Target, a CoA-binding protein from Eubacteriales (the sequence may be one domain of it): MLEEMMLKEKVWAVVGANQNQEKYGNMIYHKLKRKGYDTYAVNARYDTVDGDPCYPDLSSVPAKIRVVNLVVNPRIGKGFIEEAARLGIPYVWFQPGTYSDELGELAEQLGLQVVQACVLVATR
Starting binder, a 65-residue minibinder: MTEKEREEKRKKAFRRMIRMLEEDFGIELSEEQKEKLYKEFLKEAKKIDADEAVEITLAEYLSRN

Predicted complex (target, then binder):
Amino acid sequence: MLEEMMLKEKVWAVVGANQNQEKYGNMIYHKLKRKGYDTYAVNARYDTVDGDPCYPDLSSVPAKIRVVNLVVNPRIGKGFIEEAARLGIPYVWFQPGTYSDELGELAEQLGLQVVQACVLVATR
Amino acid sequence: MTEKEREEKRKKAFRRMIRMLEEDFGIELSEEQKEKLYKEFLKEAKKIDADEAVEITLAEYLSRN
Repeated sequence: MLEEMMLKEKVWAVVGANQNQEKYGNMIYHKLKRKGYDTYAVNARYDTVDGDPCYPDLSSVPAKIRVVNLVVNPRIGKGFIEEAARLGIPYVWFQPGTYSDELGELAEQLGLQVVQACVLVATR
Repeated sequence: MTEKEREEKRKKAFRRMIRMLEEDFGIELSEEQKEKLYKEFLKEAKKIDADEAVEITLAEYLSRN
């Protein structure tokens, strides 16, 4: 099961991690950290998220990312899908509201494996 | 924590959930939809911490919509 395979990977990037604790991106970032994933915040708007480093792109993350968790609208997500493919990252996880048919086709063309799911559900 | 304090925490947590749906997902809920969602939220919030109930209720809502 592809979803289960992704959940076994340890190194995740949360694209759209947010400083504002009332935002979905903050909730997702902290959920993954609480569940023991080696989780990196990616958002060009911030230098930190709750005192942790926040990186402007995937290439700046000082770890070999296995799963890109997208918490951004499809227009912003496109560039990250392209970057993930260039870096050889195998998995993209689309949170609710982040998927489009265009992005699914792009990810398939680039050889990325994708799921549409919510980590809040998957890691209960 | 008193029952009144628990109730206030639940209402505050639910308002945050509604703001998140509106601001992060662009979802506008009718009063009827909010009442239904509140009942679902409350079922969890009577058993567990209100902030944890938000995570569960939000996740279930997003999974079916």

Everything described here, structures and outcomes alike, was computed; none of it comes from an assay.

The site on the target combined a helical stretch (Y24, M27, K31, R34), the loop just before it (Q21, E22, K23), P96 in another loop, and a segment near the end of the chain (A117, C118, L120, V121, R124). It offered greasy surface ringed by charge, mostly positive, with E22 as the acidic exception.

The starting binder met it with two helices. On helix 1, M20 lay across E22, K23, Y24 and M27, while F25 sat against Y24 and P96. R19 paired with E22, E23 with K23, and D24 both paired with K23 and hydrogen-bonded to the backbone of Y24. On helix 3, L58 and L62 covered more of the greasy surface, A59 rested on L120, E55 formed salt bridges with K31 and R34, and E60 formed one with R124.

The first design carried M20->D and E55->D. M20 was the broad greasy contact on helix 1; E55 touched M27 and held K31 and R34 from helix 3. For the binder carrying both replacements, the association with the target was predicted to be disfavored relative to the starting design. The new contacts could not be modelled with confidence. A likely factor is that D20 put a charge where a greasy side chain had been.

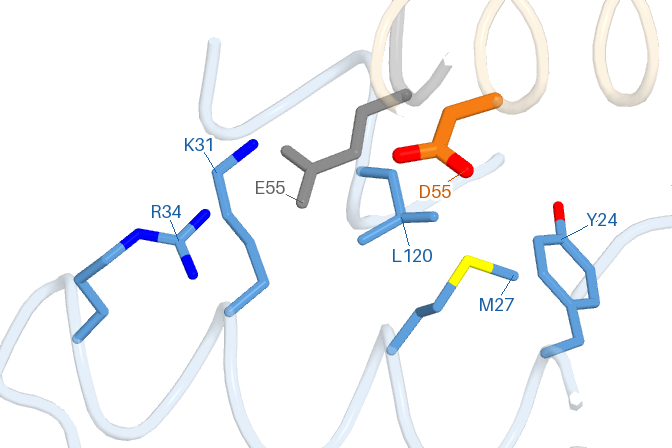
E55->D near target residues Y24, M27, K31, R34 and L120, with the old side chain in gray, the new one in orange and the target in blue. The close-ups each come from a single predicted structure, whose polar contacts are dashed; the discussion ignores those that don't recur across predictions.

The second design, again built on the starting binder, paired M20->F with E23->D. E23 sat on helix 1 and formed a salt bridge with the target's K23. Once the two replacements were made, the modelled interaction with the target was undermined. No reliable set of new contacts emerged. Aspartate keeps the charge of glutamate but is shorter, and phenylalanine is bulkier than methionine, so either change could have cost something.

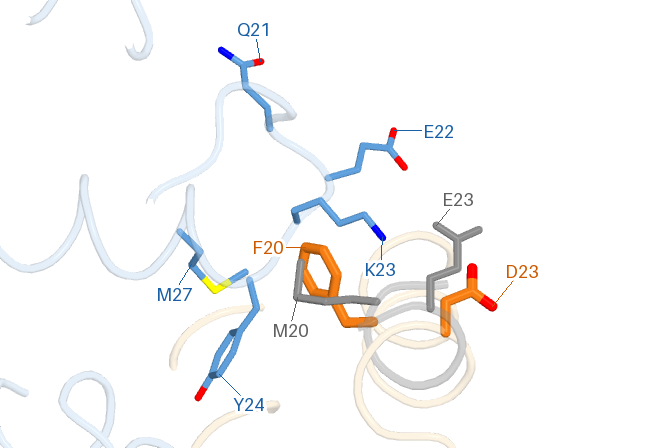
M20->F and E23->D beside target residues Q21, E22, K23, Y24 and M27.

Next came A59->H and S63->P, both on helix 3. A59 was a small residue resting on the target's L120, and S63 only grazed V121. Upon these replacements, the complex was predicted to form less readily than with the starting design. The model gave no dependable position for either new side chain. Histidine is much larger and more polar than alanine, and proline tends to disturb helices; the pair cannot be separated.

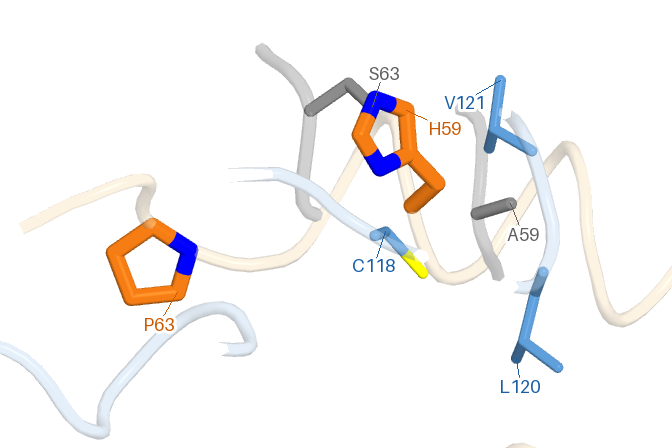
A59->H and S63->P near target residues C118, L120 and V121.

The fourth design combined F25->W on helix 1 with E60->R on helix 3. F25 touched Y24 and P96, while E60 formed a salt bridge with R124. For the binder carrying F25->W and E60->R, association with the target was predicted to be disfavored relative to the best design so far, still the starting one. The altered interface was not resolved confidently. R60 would bring a positive charge toward the positive R124, a plausible part of the loss.

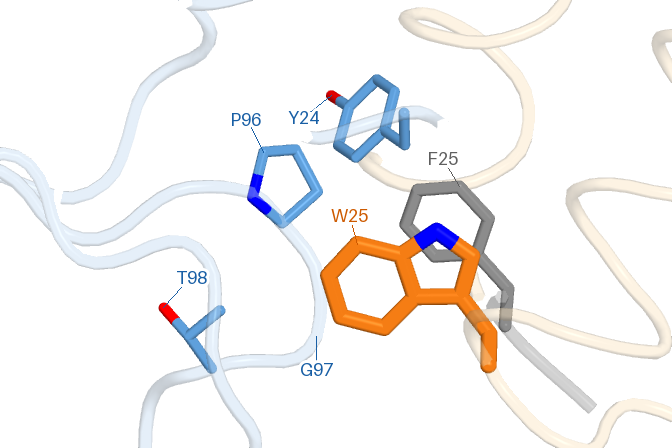
F25->W near target residues Y24, P96, G97 and T98.

E55->R and L58->F followed, both on helix 3. E55 bridged to K31 and R34, and L58 lay on Y24 and M27. With both replacements in place, the computed interaction was undermined. Where the new side chains settled remained unclear. The simplest inference is charge: arginine at 55 would face two positive residues that glutamate had been pairing with.

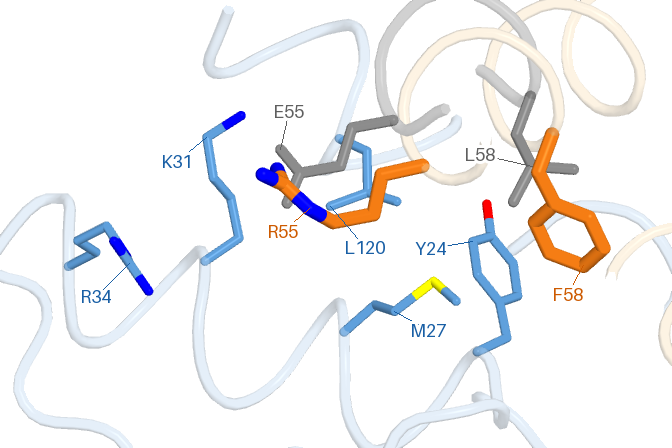
E55->R and L58->F near target residues Y24, M27, K31, R34 and L120.

The sixth design set E55->L beside L62->W. L62, near the end of helix 3, touched Y24 and P96. Upon this pair of replacements, the complex was predicted to form less readily than the starting one. Its contacts could not be assigned with any certainty. Leucine has no charge to offer K31 and R34, which may explain some of the loss, though the larger tryptophan may also have contributed.

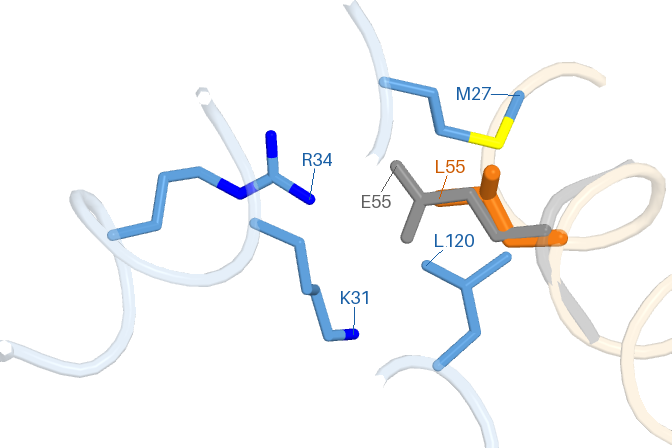
E55->L laid onto the earlier design's pose, near target residues M27, K31, R34 and L120.

R16->I and S63->E came next. R16, on helix 1, lay against the target's E22 without a listed salt bridge; S63 still made only slight contact with V121. For the binder carrying R16->I and S63->E, association with the target was predicted to be favored over the starting design, and both replacements were carried forward. I16 kept its contact with E22. E63 packed against V121 and formed a salt bridge with R124, while L62 lost its contact with P96. The new charge pairing is the likeliest source of the gain, although the two replacements were not tested apart.

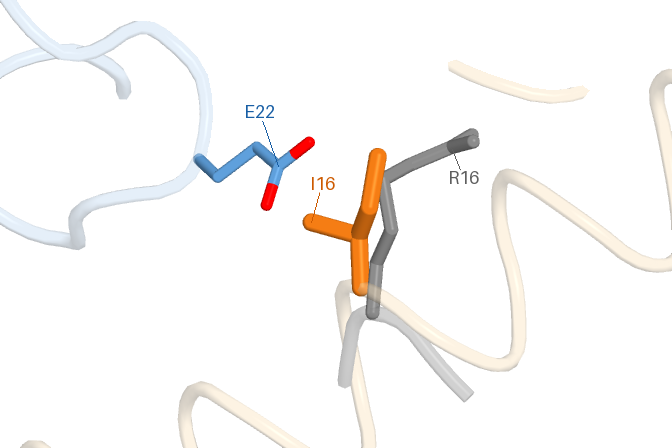
R16->I beside the target's E22.

On that new background, M20->R and F25->I were tried together. M20 still spanned E22, K23, Y24 and M27, and F25 still touched Y24 and P96. After these two helix 1 replacements, the interaction with the target was predicted to be severely undermined. No trustworthy contacts could be read from the model. Arginine trades a greasy side chain for a charged one next to K23, and isoleucine lacks phenylalanine's aromatic ring; either could matter.

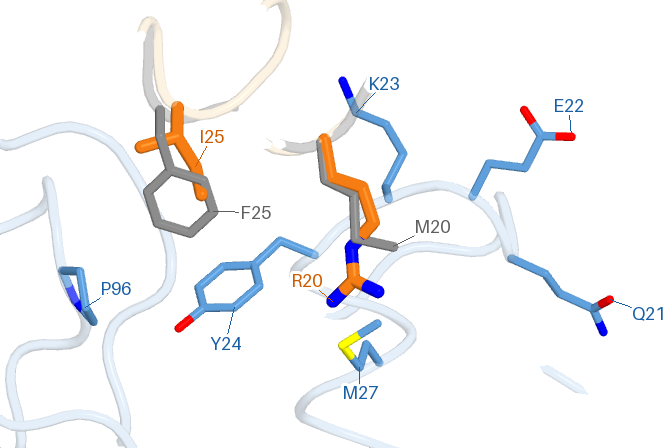
M20->R and F25->I laid onto the earlier design's pose, near target residues Q21, E22, K23, Y24, M27 and P96.

The ninth design made a single change, F25->Y, which adds one hydroxyl to the ring that touched Y24 and P96. Upon F25->Y, the complex was predicted to form far less readily than the best design so far. The pose of Y25 was uncertain. Since the aromatic ring was retained, the added polar group is the natural suspect in this greasy contact.

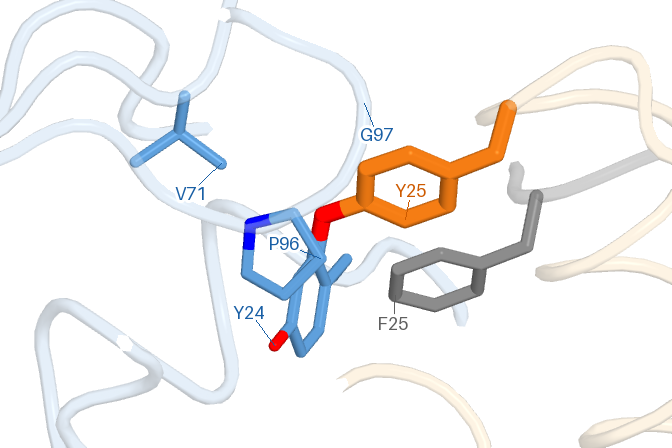
F25->Y near target residues Y24, V71, P96 and G97.

R19->Y and E63->Y were introduced together. R19 paired with E22 from helix 1; E63, gained earlier, touched V121 and paired with R124 from helix 3. For the binder carrying both tyrosines, association was predicted to be strongly disfavored relative to the best design so far. The resulting contacts were not settled. Tyrosine is normally uncharged, so both salt bridges would be given up, a reasonable explanation for the large loss.

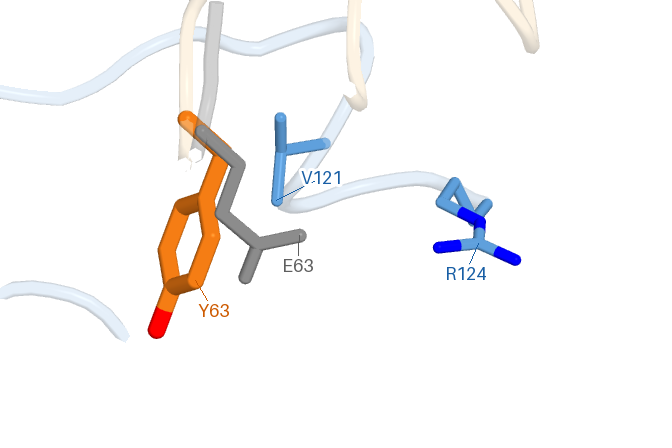
E63->Y near target residues V121 and R124.

The next design carried R19->M and A59->V. R19 again held E22, and A59 now touched both L120 and V121. With the two replacements made, the predicted interaction was greatly undermined. The model offered no firm view of the new side chains. Methionine cannot replace arginine's charge, and valine is bulkier than alanine, but the share of each is unknown.

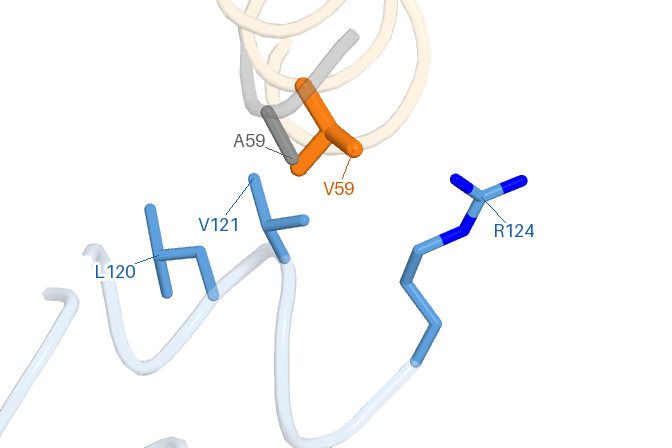
A59->V near target residues L120, V121 and R124.

L62->G was tested alone. In the best design so far, L62 touched Y24. Upon L62->G, the complex was predicted to form far less readily. No confident contacts were found around the new glycine. Removing the whole greasy side chain probably left Y24 less well covered, and glycine may also loosen the helix.

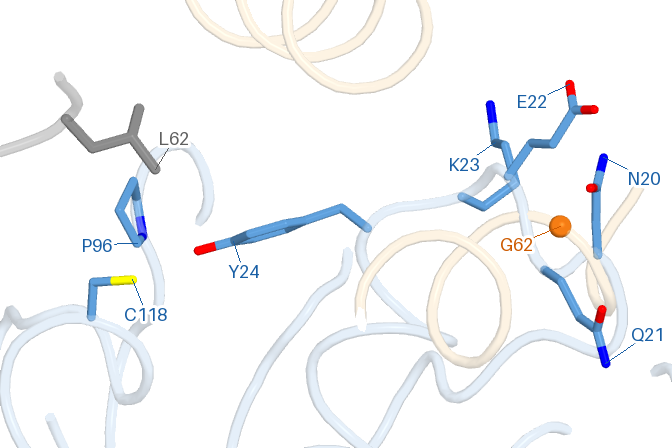
L62->G laid onto the earlier design's pose, near target residues N20, Q21, E22, K23, Y24, P96 and C118.

E55->D returned, this time by itself. E55 was still touching M27 and pairing with K31 and R34. For the binder carrying E55->D, association with the target was predicted to be strongly disfavored relative to the best design so far. Its new pose was unreliable. Because the charge is the same, aspartate's shorter reach is the likely problem.

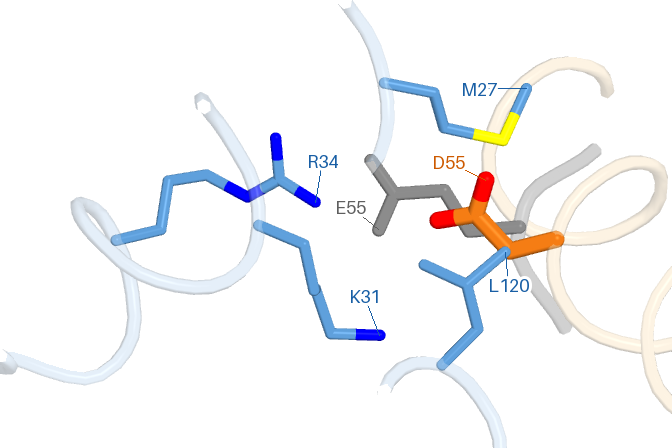
E55->D alone, near target residues M27, K31, R34 and L120.

D24->W was then combined with E55->D. D24, on helix 1, paired with K23 and hydrogen-bonded to the backbone of Y24. Once both replacements were made, the modelled interaction was again heavily undermined. The interface could not be defined with confidence. Tryptophan cannot supply aspartate's negative charge, but E55->D alone had already brought a large predicted loss, so this design says little about position 24 itself.

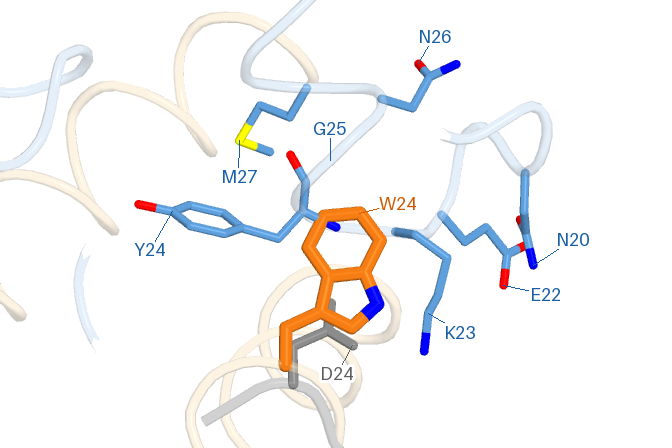
D24->W laid onto the earlier design's pose, near target residues N20, E22, K23, Y24, G25, N26 and M27.

M20->I was paired with D51->K. M20 had its familiar four-residue contact, while D51, on helix 3, had no steady contact with the target. Upon these replacements, the complex was predicted to form more readily than the best design so far, and both were kept. I20 touched K23, Y24 and M27, and R19 gained packing against E22 nearby. K51 came close to R34, a like charge that should not help by itself. Isoleucine keeps position 20 greasy, but the contacts do not fully explain the gain.

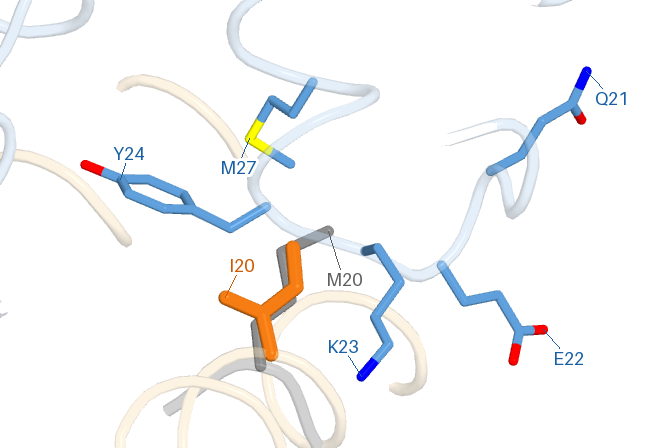
M20->I near target residues Q21, E22, K23, Y24 and M27.

From this updated binder, L62->A and E63->R were made together. L62 touched Y24, and E63 held V121 and R124. For the binder carrying L62->A and E63->R, association was predicted to be strongly disfavored relative to the best design so far. No dependable contacts replaced the old ones. Alanine offers less greasy surface, and arginine at 63 would meet R124 with the same charge, so both changes plausibly hurt.

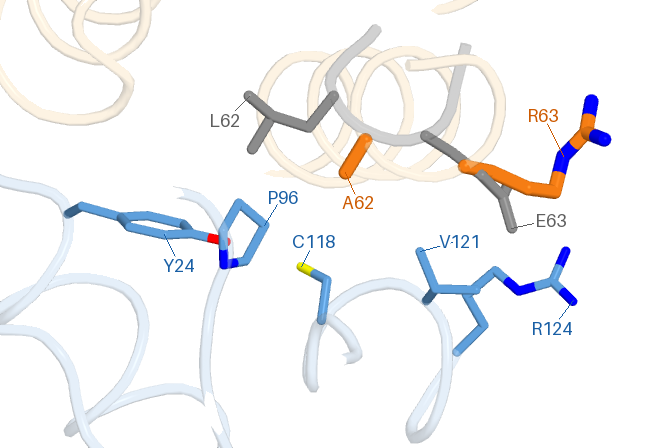
L62->A and E63->R near target residues Y24, P96, C118, V121 and R124.

The last design made one change, A59->G, at the small helix 3 residue touching L120 and V121. With glycine there, the interaction with the target was predicted to be greatly strengthened, and the replacement was kept. G59 itself made only slight contact with C118, L120 and V121. Around it, L58 reached L120, L62 regained P96, and E63 hydrogen-bonded to the backbone of C118. The smaller residue probably let its neighbors sit closer.

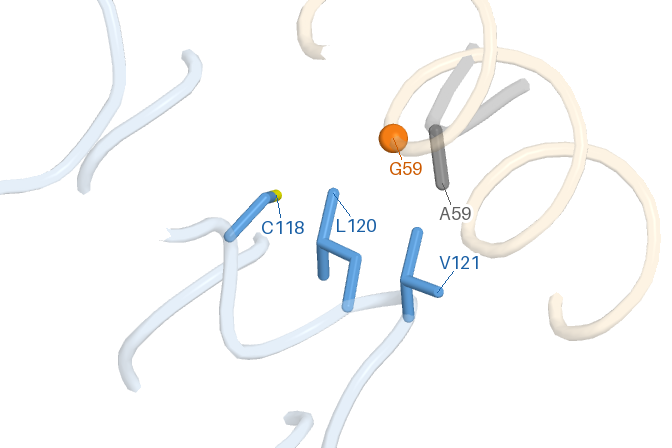
A59->G near target residues C118, L120 and V121.

This last design was the best overall, with predicted binding far better than the starting binder's. It carried R16->I, M20->I, D51->K, A59->G and S63->E.

Final binder: MTEKEREEKRKKAFRIMIRILEEDFGIELSEEQKEKLYKEFLKEAKKIDAKEAVEITLGEYLERN

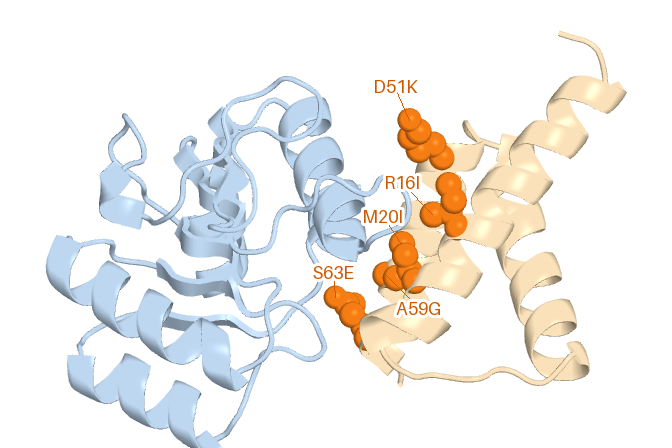
The whole final complex, with the target in pale blue, the binder in pale orange and the side chains that differ from the start as orange spheres.

What the predictions favor is a greasy core with well-placed charges around it. Against Y24, M27 and P96, the binder keeps I20, F25, L58 and L62. Position 25 favors phenylalanine: even tyrosine alone brought a large predicted loss. Position 62 favors leucine, since glycine alone fared far worse, and designs with alanine or tryptophan there also lost ground. At position 20, isoleucine was in a favored design, while aspartate, phenylalanine and arginine were in disfavored ones, always with a second change.

The positive residues K31 and R34 call for glutamate at 55. Aspartate was tested alone and fell far short, and designs with arginine or leucine there also did worse. E60 and E63 suit the end of the target near R124, although in the final model E63 holds the backbone of C118 and E60 keeps the salt bridge with R124. On helix 1, R19 answers E22, and D24 answers K23 and the backbone of Y24; the evidence for keeping them is suggestive, because their replacements were never tested alone.

Where helix 3 passes L120 and V121, the smallest residue is favored. Glycine at 59 gave a large predicted gain on its own, while designs with valine or histidine there lost. The things to avoid are bulk at 59, polar additions at 25, a shortened acid at 55, and positive charge facing K31, R34 or R124. The benefits of I16 and K51 remain open, since each arrived with a partner and neither has contacts that clearly account for a gain.